Client: The target is a GHMP kinase N-terminal domain-containing protein from Bacteroidota: MNSKLLLFGEYGLMLDAMALSVPFERFSGYLDFDRDQFHAESTAEIRKFYEHLKTGAESAKLHFPFKLEILKADIERGLFFNSNIPQQYGLGSSGALVAALFSWYAAVSVPEEELTPEILKADFSILESFFHGRSSGIDPLISFLNKPLLIDSEKKIQPVQFDLSESALSFALIDTGTTGATGPLVQHFIAQFQIPEFGLAFEKQFIPANNGCIESLLNGNQQNFFLFLEQLIYFQLQHFRRMIPGNFHAVISEALNDQVFIKLLGSGGGGFLLAIAKTSGCLNKWAEKTGTELLEI

The starting design is an 87-residue minibinder: SEERRQALIKQLELELLLLKGQITTKKLYIKELKAEIKEIKRKPGDGDEELERKLAQDISNFYTTKVRLKRVKKEYREVAAEKRAAE

In silico complex, binder last:
Amino acid sequence: MNSKLLLFGEYGLMLDAMALSVPFERFSGYLDFDRDQFHAESTAEIRKFYEHLKTGAESAKLHFPFKLEILKADIERGLFFNSNIPQQYGLGSSGALVAALFSWYAAVSVPEEELTPEILKADFSILESFFHGRSSGIDPLISFLNKPLLIDSEKKIQPVQFDLSESALSFALIDTGTTGATGPLVQHFIAQFQIPEFGLAFEKQFIPANNGCIESLLNGNQQNFFLFLEQLIYFQLQHFRRMIPGNFHAVISEALNDQVFIKLLGSGGGGFLLAIAKTSGCLNKWAEKTGTELLEI
Amino acid sequence: SEERRQALIKQLELELLLLKGQITTKKLYIKELKAEIKEIKRKPGDGDEELERKLAQDISNFYTTKVRLKRVKKEYREVAAEKRAAE
Repeated sequence: MNSKLLLFGEYGLMLDAMALSVPFERFSGYLDFDRDQFHAESTAEIRKFYEHLKTGAESAKLHFPFKLEILKADIERGLFFNSNIPQQYGLGSSGALVAALFSWYAAVSVPEEELTPEILKADFSILESFFHGRSSGIDPLISFLNKPLLIDSEKKIQPVQFDLSESALSFALIDTGTTGATGPLVQHFIAQFQIPEFGLAFEKQFIPANNGCIESLLNGNQQNFFLFLEQLIYFQLQHFRRMIPGNFHAVISEALNDQVFIKLLGSGGGGFLLAIAKTSGCLNKWAEKTGTELLEI
Repeated sequence: SEERRQALIKQLELELLLLKGQITTKKLYIKELKAEIKEIKRKPGDGDEELERKLAQDISNFYTTKVRLKRVKKEYREVAAEKRAAE
């Protein structure tokens, strides 16, 4: 099961902004069996998930109940999630695990192509909630479908045709070298939203820029895409300062002079930043100039 | 299970706070959009179809947000009652 990148829609997805998320093949995980007990923590995590399935009232709401006896037997054989997905980097590690468990153990009576995103999201929301309380179900859905997903302003989810590796634009990741704590940053965002001036800036600046980026990117309108992207980056530098690691404020601002557009990827505070330019040559020239290591997508 | 309930209560409280802020903001923004549309229509020429479409969408989103607020309030009360019964 692949990890995910939330290319656009960070924080706005909690509200009525559009979002675009893609599968990310560089980091993935799969279920396997731990014969030597090197992965006991992963097996224990899956055992906790099993106990929630067995005893939880929410399990009765699943469209596709799990094959609990098979799952139990496999846990006793050392079932674990073999993953290289960095945790706390906003890549959807728990989502990939939920998708893998659903793939192996859900009692699905229909072909995969007949599983609607709504039905799957509803079950994934319940299943992922066993790991961290409340879930939209979007991350497991992306990992399970292994397709780019557009979330519109009414929260409808549509698979879309979009491939980062075939884009005319160049995308790369910048590792900030730190992990971010999502909880405190989300609380900070909610507190900012209680201030009317921030709320209005969000409606007037963030939403049009974010949605304009998504629409322009999917329609192939590069000129409009970079106009909206610059507006989005200015919003982040002005209003999402706490979400940007302190040593990257100047990096992001100065990169604009080289036509390199760096934005938050997910909640921020650490993990990866997303770098975008018209060409890989532009990104590589900037990276060499600044001594920045890029993870090309 | 008690630890999971406590975490869920905290998450619901944060969501309620966010939705209340969003409702306040959308009231202000809808008022601004209505004033802008009214001003454009006073001038000779056509109205702004895109701005009116934006207003209709934001009004729709406002009512959708109010429905979400009611649902989250109900869920919060139910979970809080379960926590008290377990104590």

How does it sit?

Consultant: Every structure and binding effect here is a computer prediction, not a measurement. The binder's first helix makes most of the contacts. Its Leu14, Leu17, Leu18, Gln22 and Thr25 cover a largely nonpolar stretch of the target that includes Met14, Leu15, Ile190, Phe193 and Leu200. At one end, binder Glu15 pairs with target Arg134. Toward the other, binder Lys26 pairs with target Asp16 and Glu203, Tyr29 lies against Glu203 and Lys204, and Glu32 pairs with Lys204.

Client: What do G21A and R68H do together?

Consultant: They give a better predicted binder, which becomes the working design. Binder Gly21 only grazes target Phe193 and Gln194, whereas Ala21 rests on Phe193. On the second helix, His68 makes as little contact as Arg68 did. Binder Leu18 also reaches target Phe189, and Gln22 gains a hydrogen bond to Glu203. Alanine plausibly fills a small gap and steadies the helix, but the two substitutions' effects cannot be separated.

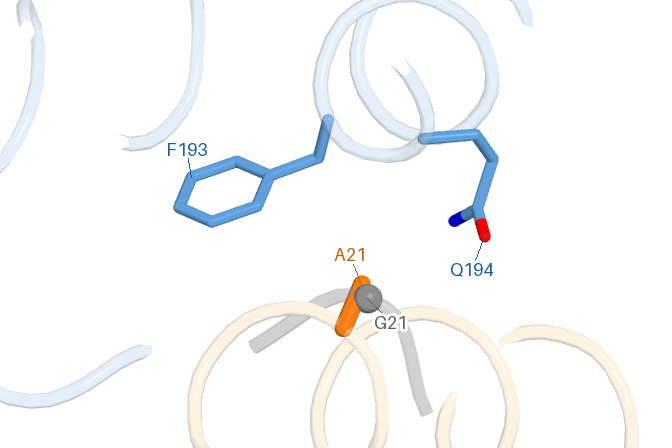
G21A beside target Phe193 and Gln194, with the old side chain gray, the new one orange and target residues blue. Each close-up shows one of several predicted models, with close polar atoms joined by dashes; the discussion ignores those that don't recur across predictions.

Client: With both carried forward, what about Q11R?

Consultant: It is predicted to bind much worse. Binder Gln11 lies against target Arg134 and hydrogen-bonds to its backbone; with arginine, no reliable binding pose emerges. A longer, positive side chain probably sits badly beside another arginine.

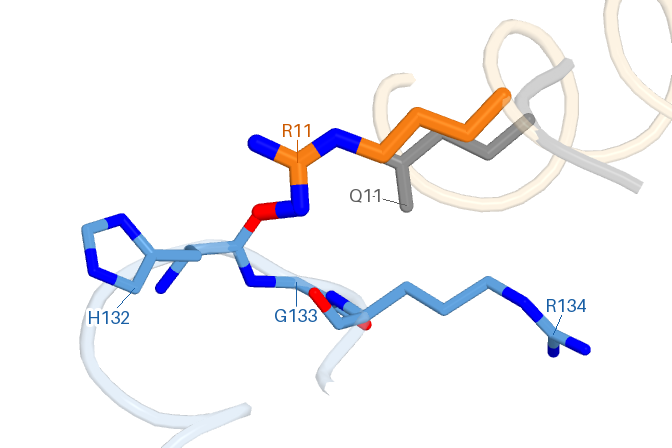
Q11R with target His132, Gly133 and Arg134.

Client: And A21P with Y29F?

Consultant: The modelled interaction gets far weaker, with no dependable pose. Proline lacks the backbone hydrogen a helix needs and could distort the binder where it meets target Phe193. Phenylalanine removes the hydroxyl from a ring lying against target Glu203 and Lys204. Either could be responsible.

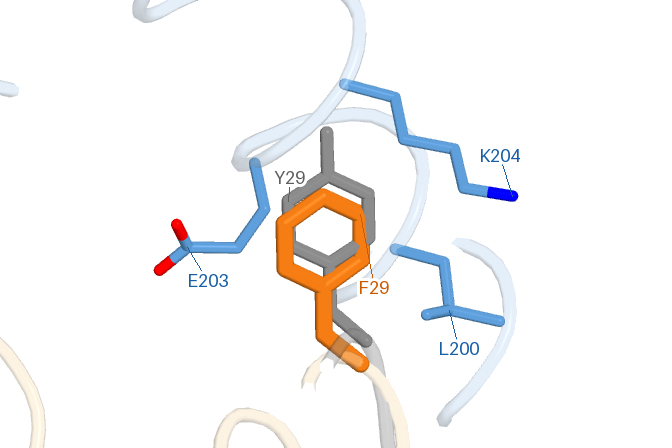
Y29F with target Leu200, Glu203 and Lys204.

Client: How does E15Q with L18H fare?

Consultant: It is a much poorer predicted binder, and its placement is uncertain. Binder Glu15 loses the charge behind its salt bridge to target Arg134. Meanwhile, polar histidine replaces Leu18, which nestles among target Met14, Leu15, Phe189, Ile190 and Phe193. Both look costly.

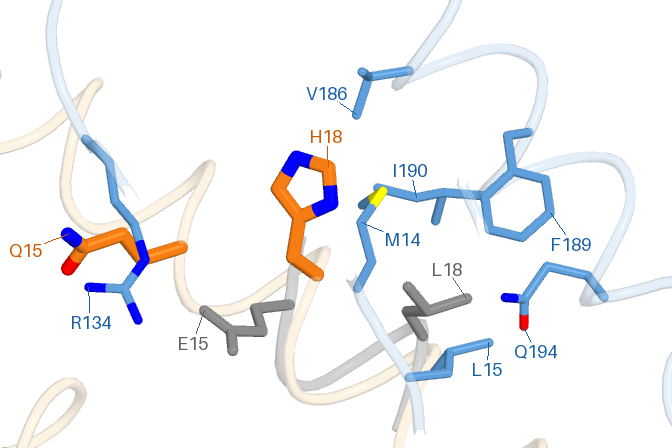
L18H and E15Q, laid onto the earlier pose, near target Met14, Leu15, Arg134, Phe189 and Ile190.

Client: What happens with K26P and E82F?

Consultant: They are predicted to diminish binding sharply, leaving no convincing pose. Binder Lys26 bridges target Asp16 and Glu203, while Glu82 has no lasting contact in the working design. Proline is the likelier cause, since it removes the charge and interrupts the helix.

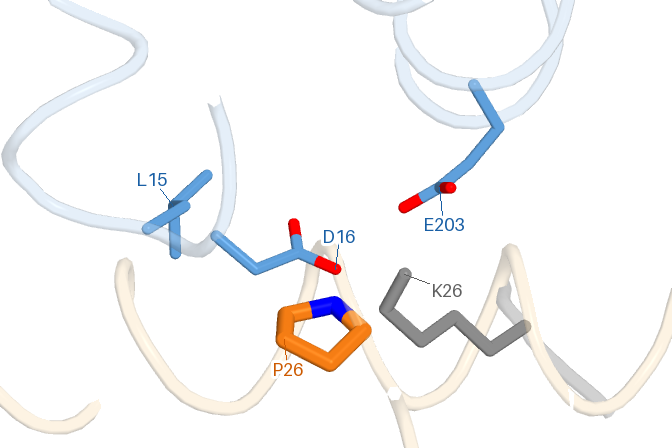
K26P, laid onto the earlier pose, with target Leu15, Asp16 and Glu203.

Client: What about Y29Q alone?

Consultant: That design is predicted to bind far worse and has no trustworthy pose. Binder Tyr29 offers a broad, flat face to target Glu203 and Lys204, whose side chains have nonpolar stems. Flexible glutamine presumably cannot replace that surface.

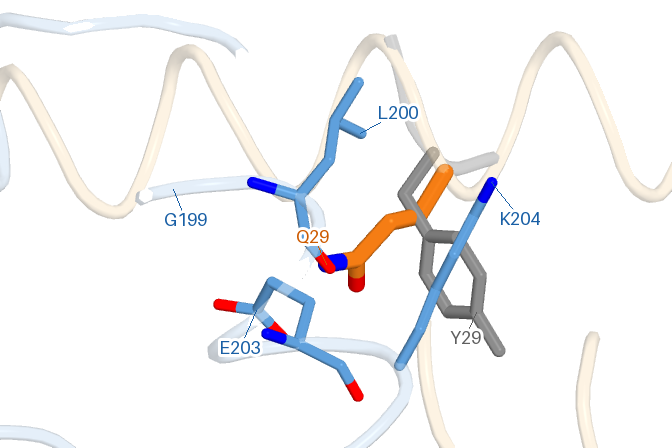
Y29Q, laid onto the earlier pose, with target Gly199, Leu200, Glu203 and Lys204.

Client: And A21F with T25N?

Consultant: The pair is predicted to weaken binding greatly, and the binder finds no settled position. Phenylalanine may crowd target Phe193, which Ala21 already touches. Asparagine lacks the methyl group of binder Thr25, so it may suit target Gly199 and Leu200 less well.

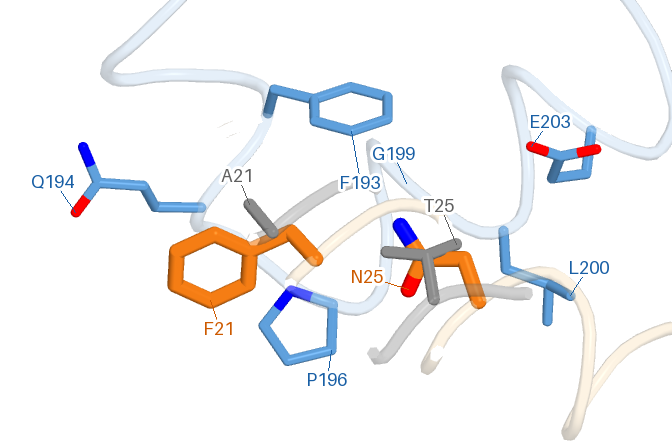
T25N and A21F with target Phe193, Gln194, Gly199 and Leu200.

Client: What comes of L18I with T25R?

Consultant: A far poorer predicted binder, without a credible pose. Isoleucine keeps binder position 18 nonpolar but branches nearer the backbone, which may spoil the fit around target Phe189 and Ile190. Arginine puts bulk and charge where compact Thr25 meets target Gly199 and Leu200. Their separate effects are unknown.

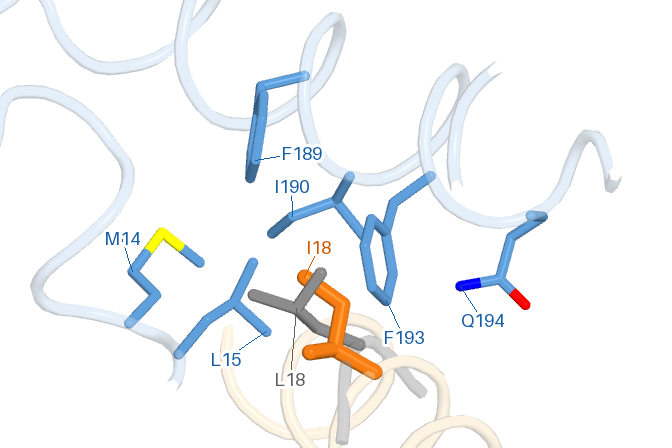
L18I with target Met14, Leu15, Phe189, Ile190 and Phe193.

Client: How about L14Y with K26R?

Consultant: Predicted binding is essentially unchanged, so the working design stays. Binder Tyr14 keeps leucine's contact with target Ile190 and adds Gln187, while Arg26 preserves the salt bridges to Asp16 and Glu203. Binder Leu17, however, stops packing against Ile190 and Gln194. Gains and losses may cancel.

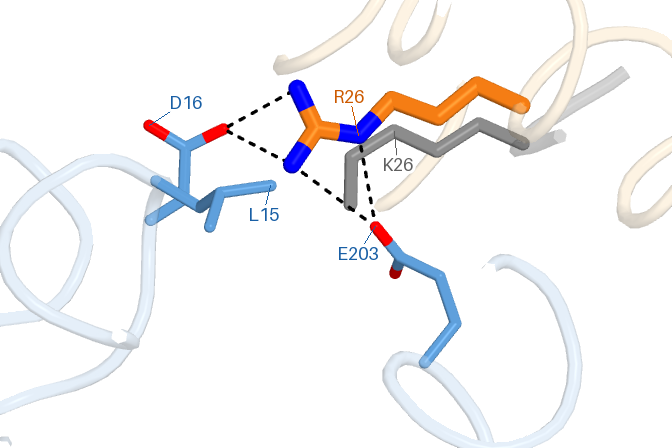
K26R with target Leu15, Asp16 and Glu203.

Client: What does Y29W do?

Consultant: The modelled interaction gets weaker. Tryptophan still lies against target Glu203 and Lys204, but binder Gln22 loses its hydrogen bond to Glu203, while Ala21 gains contact with Gln194. The larger ring seems to preserve the packing at the price of shifting its neighbors.

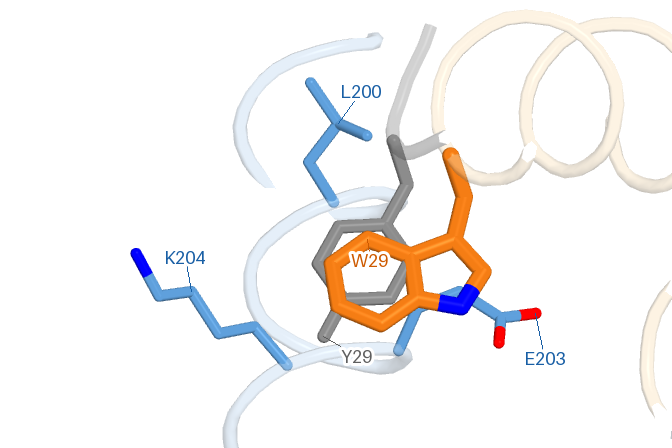
Y29W with target Leu200, Glu203 and Lys204.

Client: And L14F with Y29F?

Consultant: This design is predicted to bind much worse, with no reliable pose. Binder Leu14 had rested on target Ile190, and that position accepted a ring in the L14Y design. Suspicion therefore falls on Y29F. Tyrosine's hydroxyl may suit the charged surroundings of target Glu203 and Lys204, though no specific hydrogen bond explains it and Y29F has not appeared alone.

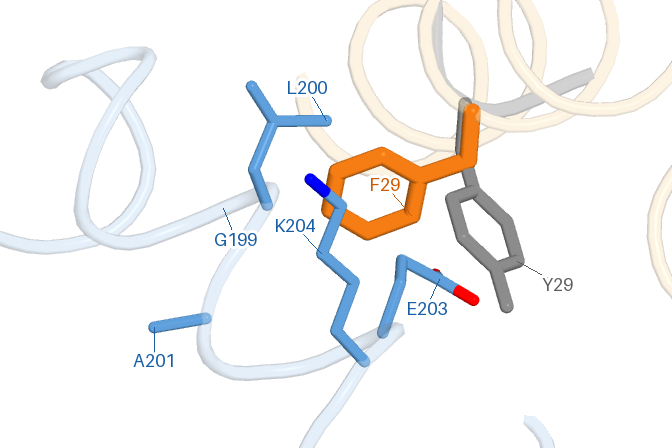
Y29F, laid onto the earlier pose, with target Leu200, Glu203 and Lys204.

Client: What about L18E with E75D?

Consultant: They are predicted to weaken binding severely, leaving the pose unresolved. Glutamate at binder position 18 would bury a charge in the target's nonpolar patch around Phe189 and Ile190. Aspartate is also shorter than binder Glu75 and may not reach its partner, target Arg134. The buried charge seems the greater liability.

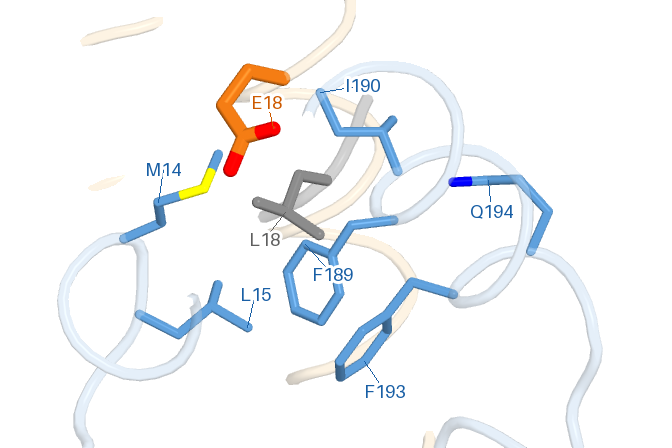
L18E, laid onto the earlier pose, with target Met14, Leu15, Phe189, Ile190 and Phe193.

Client: How does E32M fare?

Consultant: It is predicted to boost binding, and this becomes the working design. Binder Met32 trades the salt bridge to target Lys204 for packing against that residue. Binder Tyr29 gains contact with Leu200, Leu14 with Gln187, and Glu15 lies closer against Arg134, although Gln22 loses hydrogen bonds to Asp16 and Glu203. The added packing may outweigh the polar losses.

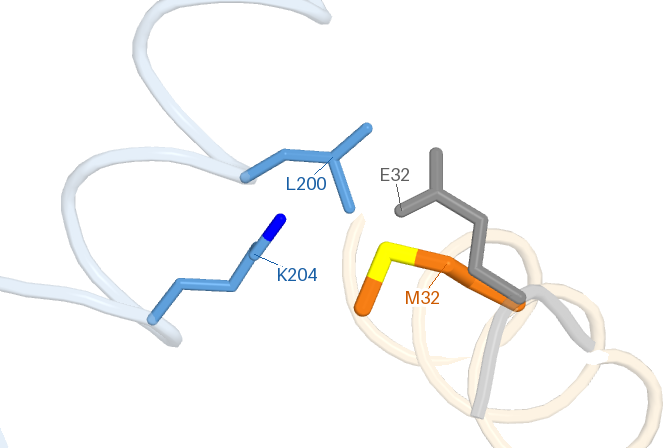
E32M with target Leu200 and Lys204.

Client: From there, what about M32E with E52R?

Consultant: The modelled interaction gets stronger, making this the working design. Binder Glu32 restores the salt bridge to target Lys204, and neither glutamate nor arginine at binder position 52 holds a steady contact. With position 32 reverted, only E52R separates this from the G21A and R68H design, so that gain belongs to Arg52. The contacts do not explain it; an effect on the binder's fold or overall charge is possible.

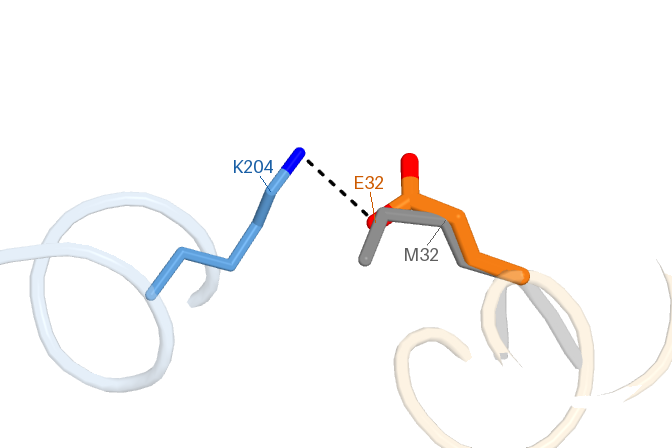
M32E with target Lys204.

Client: And L17Y with H68K?

Consultant: The result is a much poorer predicted binder, lacking a dependable pose. Binder Leu17 hydrogen-bonds through its backbone to target Gln194, and a bulky ring might disturb that approach. In the working design, binder His68 now rests on target Asp16 and hydrogen-bonds to Glu154. Lysine complements their charge but may not reproduce the fit.

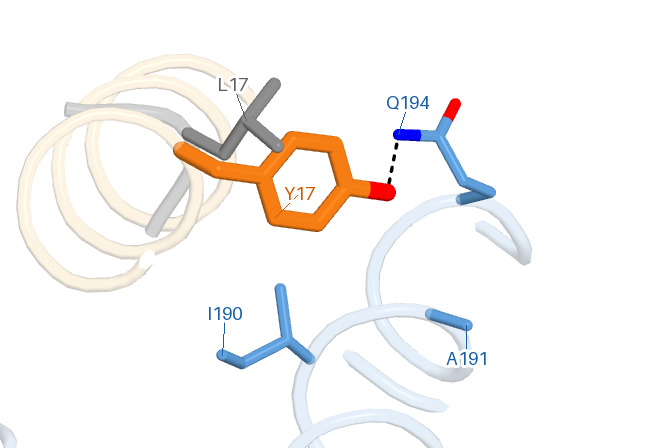
L17Y with target Ile190, Ala191 and Gln194.

Client: What do Q11N and L18Y do?

Consultant: They are predicted to diminish binding greatly. Binder Tyr18 keeps leucine's nonpolar partners, adds target Leu15 and hydrogen-bonds to the backbone of Met14. But the shorter Asn11 loses hold of target Arg134, as does binder Leu12, and Leu14 leaves Gln187. Either the shortening or a ring wedging the helix outward could explain it, so extra contacts at one position need not help overall.

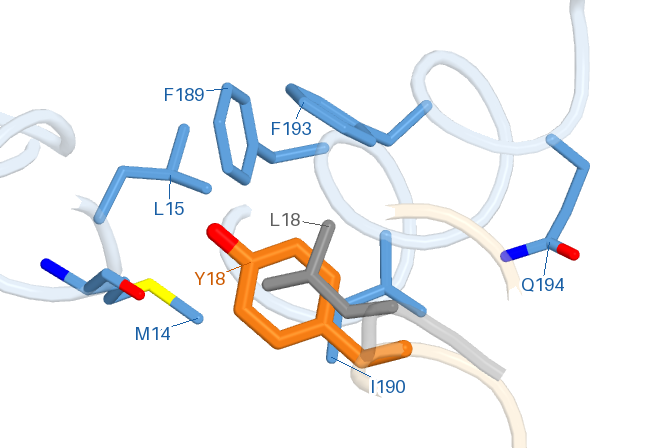
L18Y with target Met14, Leu15, Phe189, Ile190 and Phe193.

Client: What about A21L?

Consultant: It is predicted to bind worse. Leucine touches target Phe193 and Gln194, as alanine does. Binder Leu17 gains contact with Ile190 but loses its backbone hydrogen bond to Gln194, and Leu14 leaves Gln187. The larger side chain probably nudges the helix out of place.

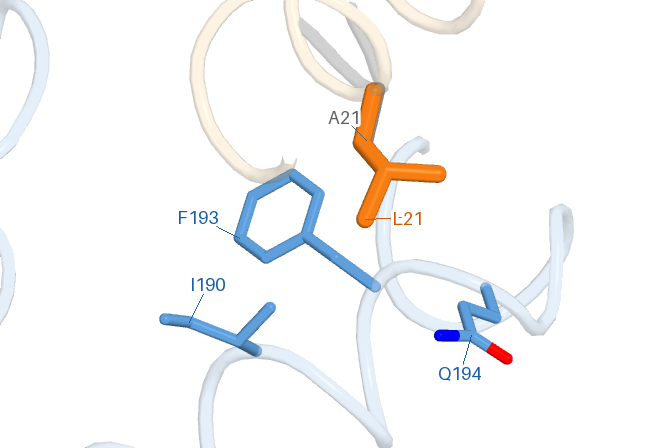
A21L with target Ile190, Phe193 and Gln194.

Client: Which design is best overall?

Consultant: The one carrying G21A, E52R and R68H. It is a far better predicted binder than the starting design, with a confidently modelled interface: SEERRQALIKQLELELLLLKAQITTKKLYIKELKAEIKEIKRKPGDGDEELRRKLAQDISNFYTTKVHLKRVKKEYREVAAEKRAAE

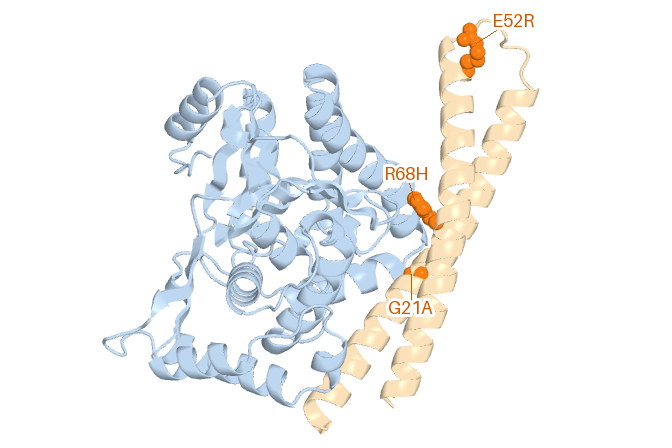
The final complex, with the target pale blue, the binder pale orange and side chains that differ from the start as orange spheres.

Client: So what does this target want from a binder?

Consultant: The predictions favor a helix with a close-fitting nonpolar center: Leu18 against target Met14, Phe189, Ile190 and Phe193, a small Ala21 against Phe193, and compact Thr25 by Gly199 and Leu200. Binder Leu14, Leu17 and Gln22 border that center, and tyrosine is the favored side chain at 29, against target Glu203 and Lys204.

Around this, they favor neutral Gln11 and acidic Glu15 by target Arg134, and a positive residue at binder position 26 between target Asp16 and Glu203. Position 32 can meet target Lys204 with glutamate or methionine. On the second helix, the best design has His68 and Arg71 by target Asp16, Glu82 paired with Arg134, and Arg52 without a steady contact.

They disfavor arginine at binder position 11, bulk at 21 and replacing Tyr29. Proline in the contact helix and changes to Leu18 or Thr25 also look risky, though those appear only in paired substitutions.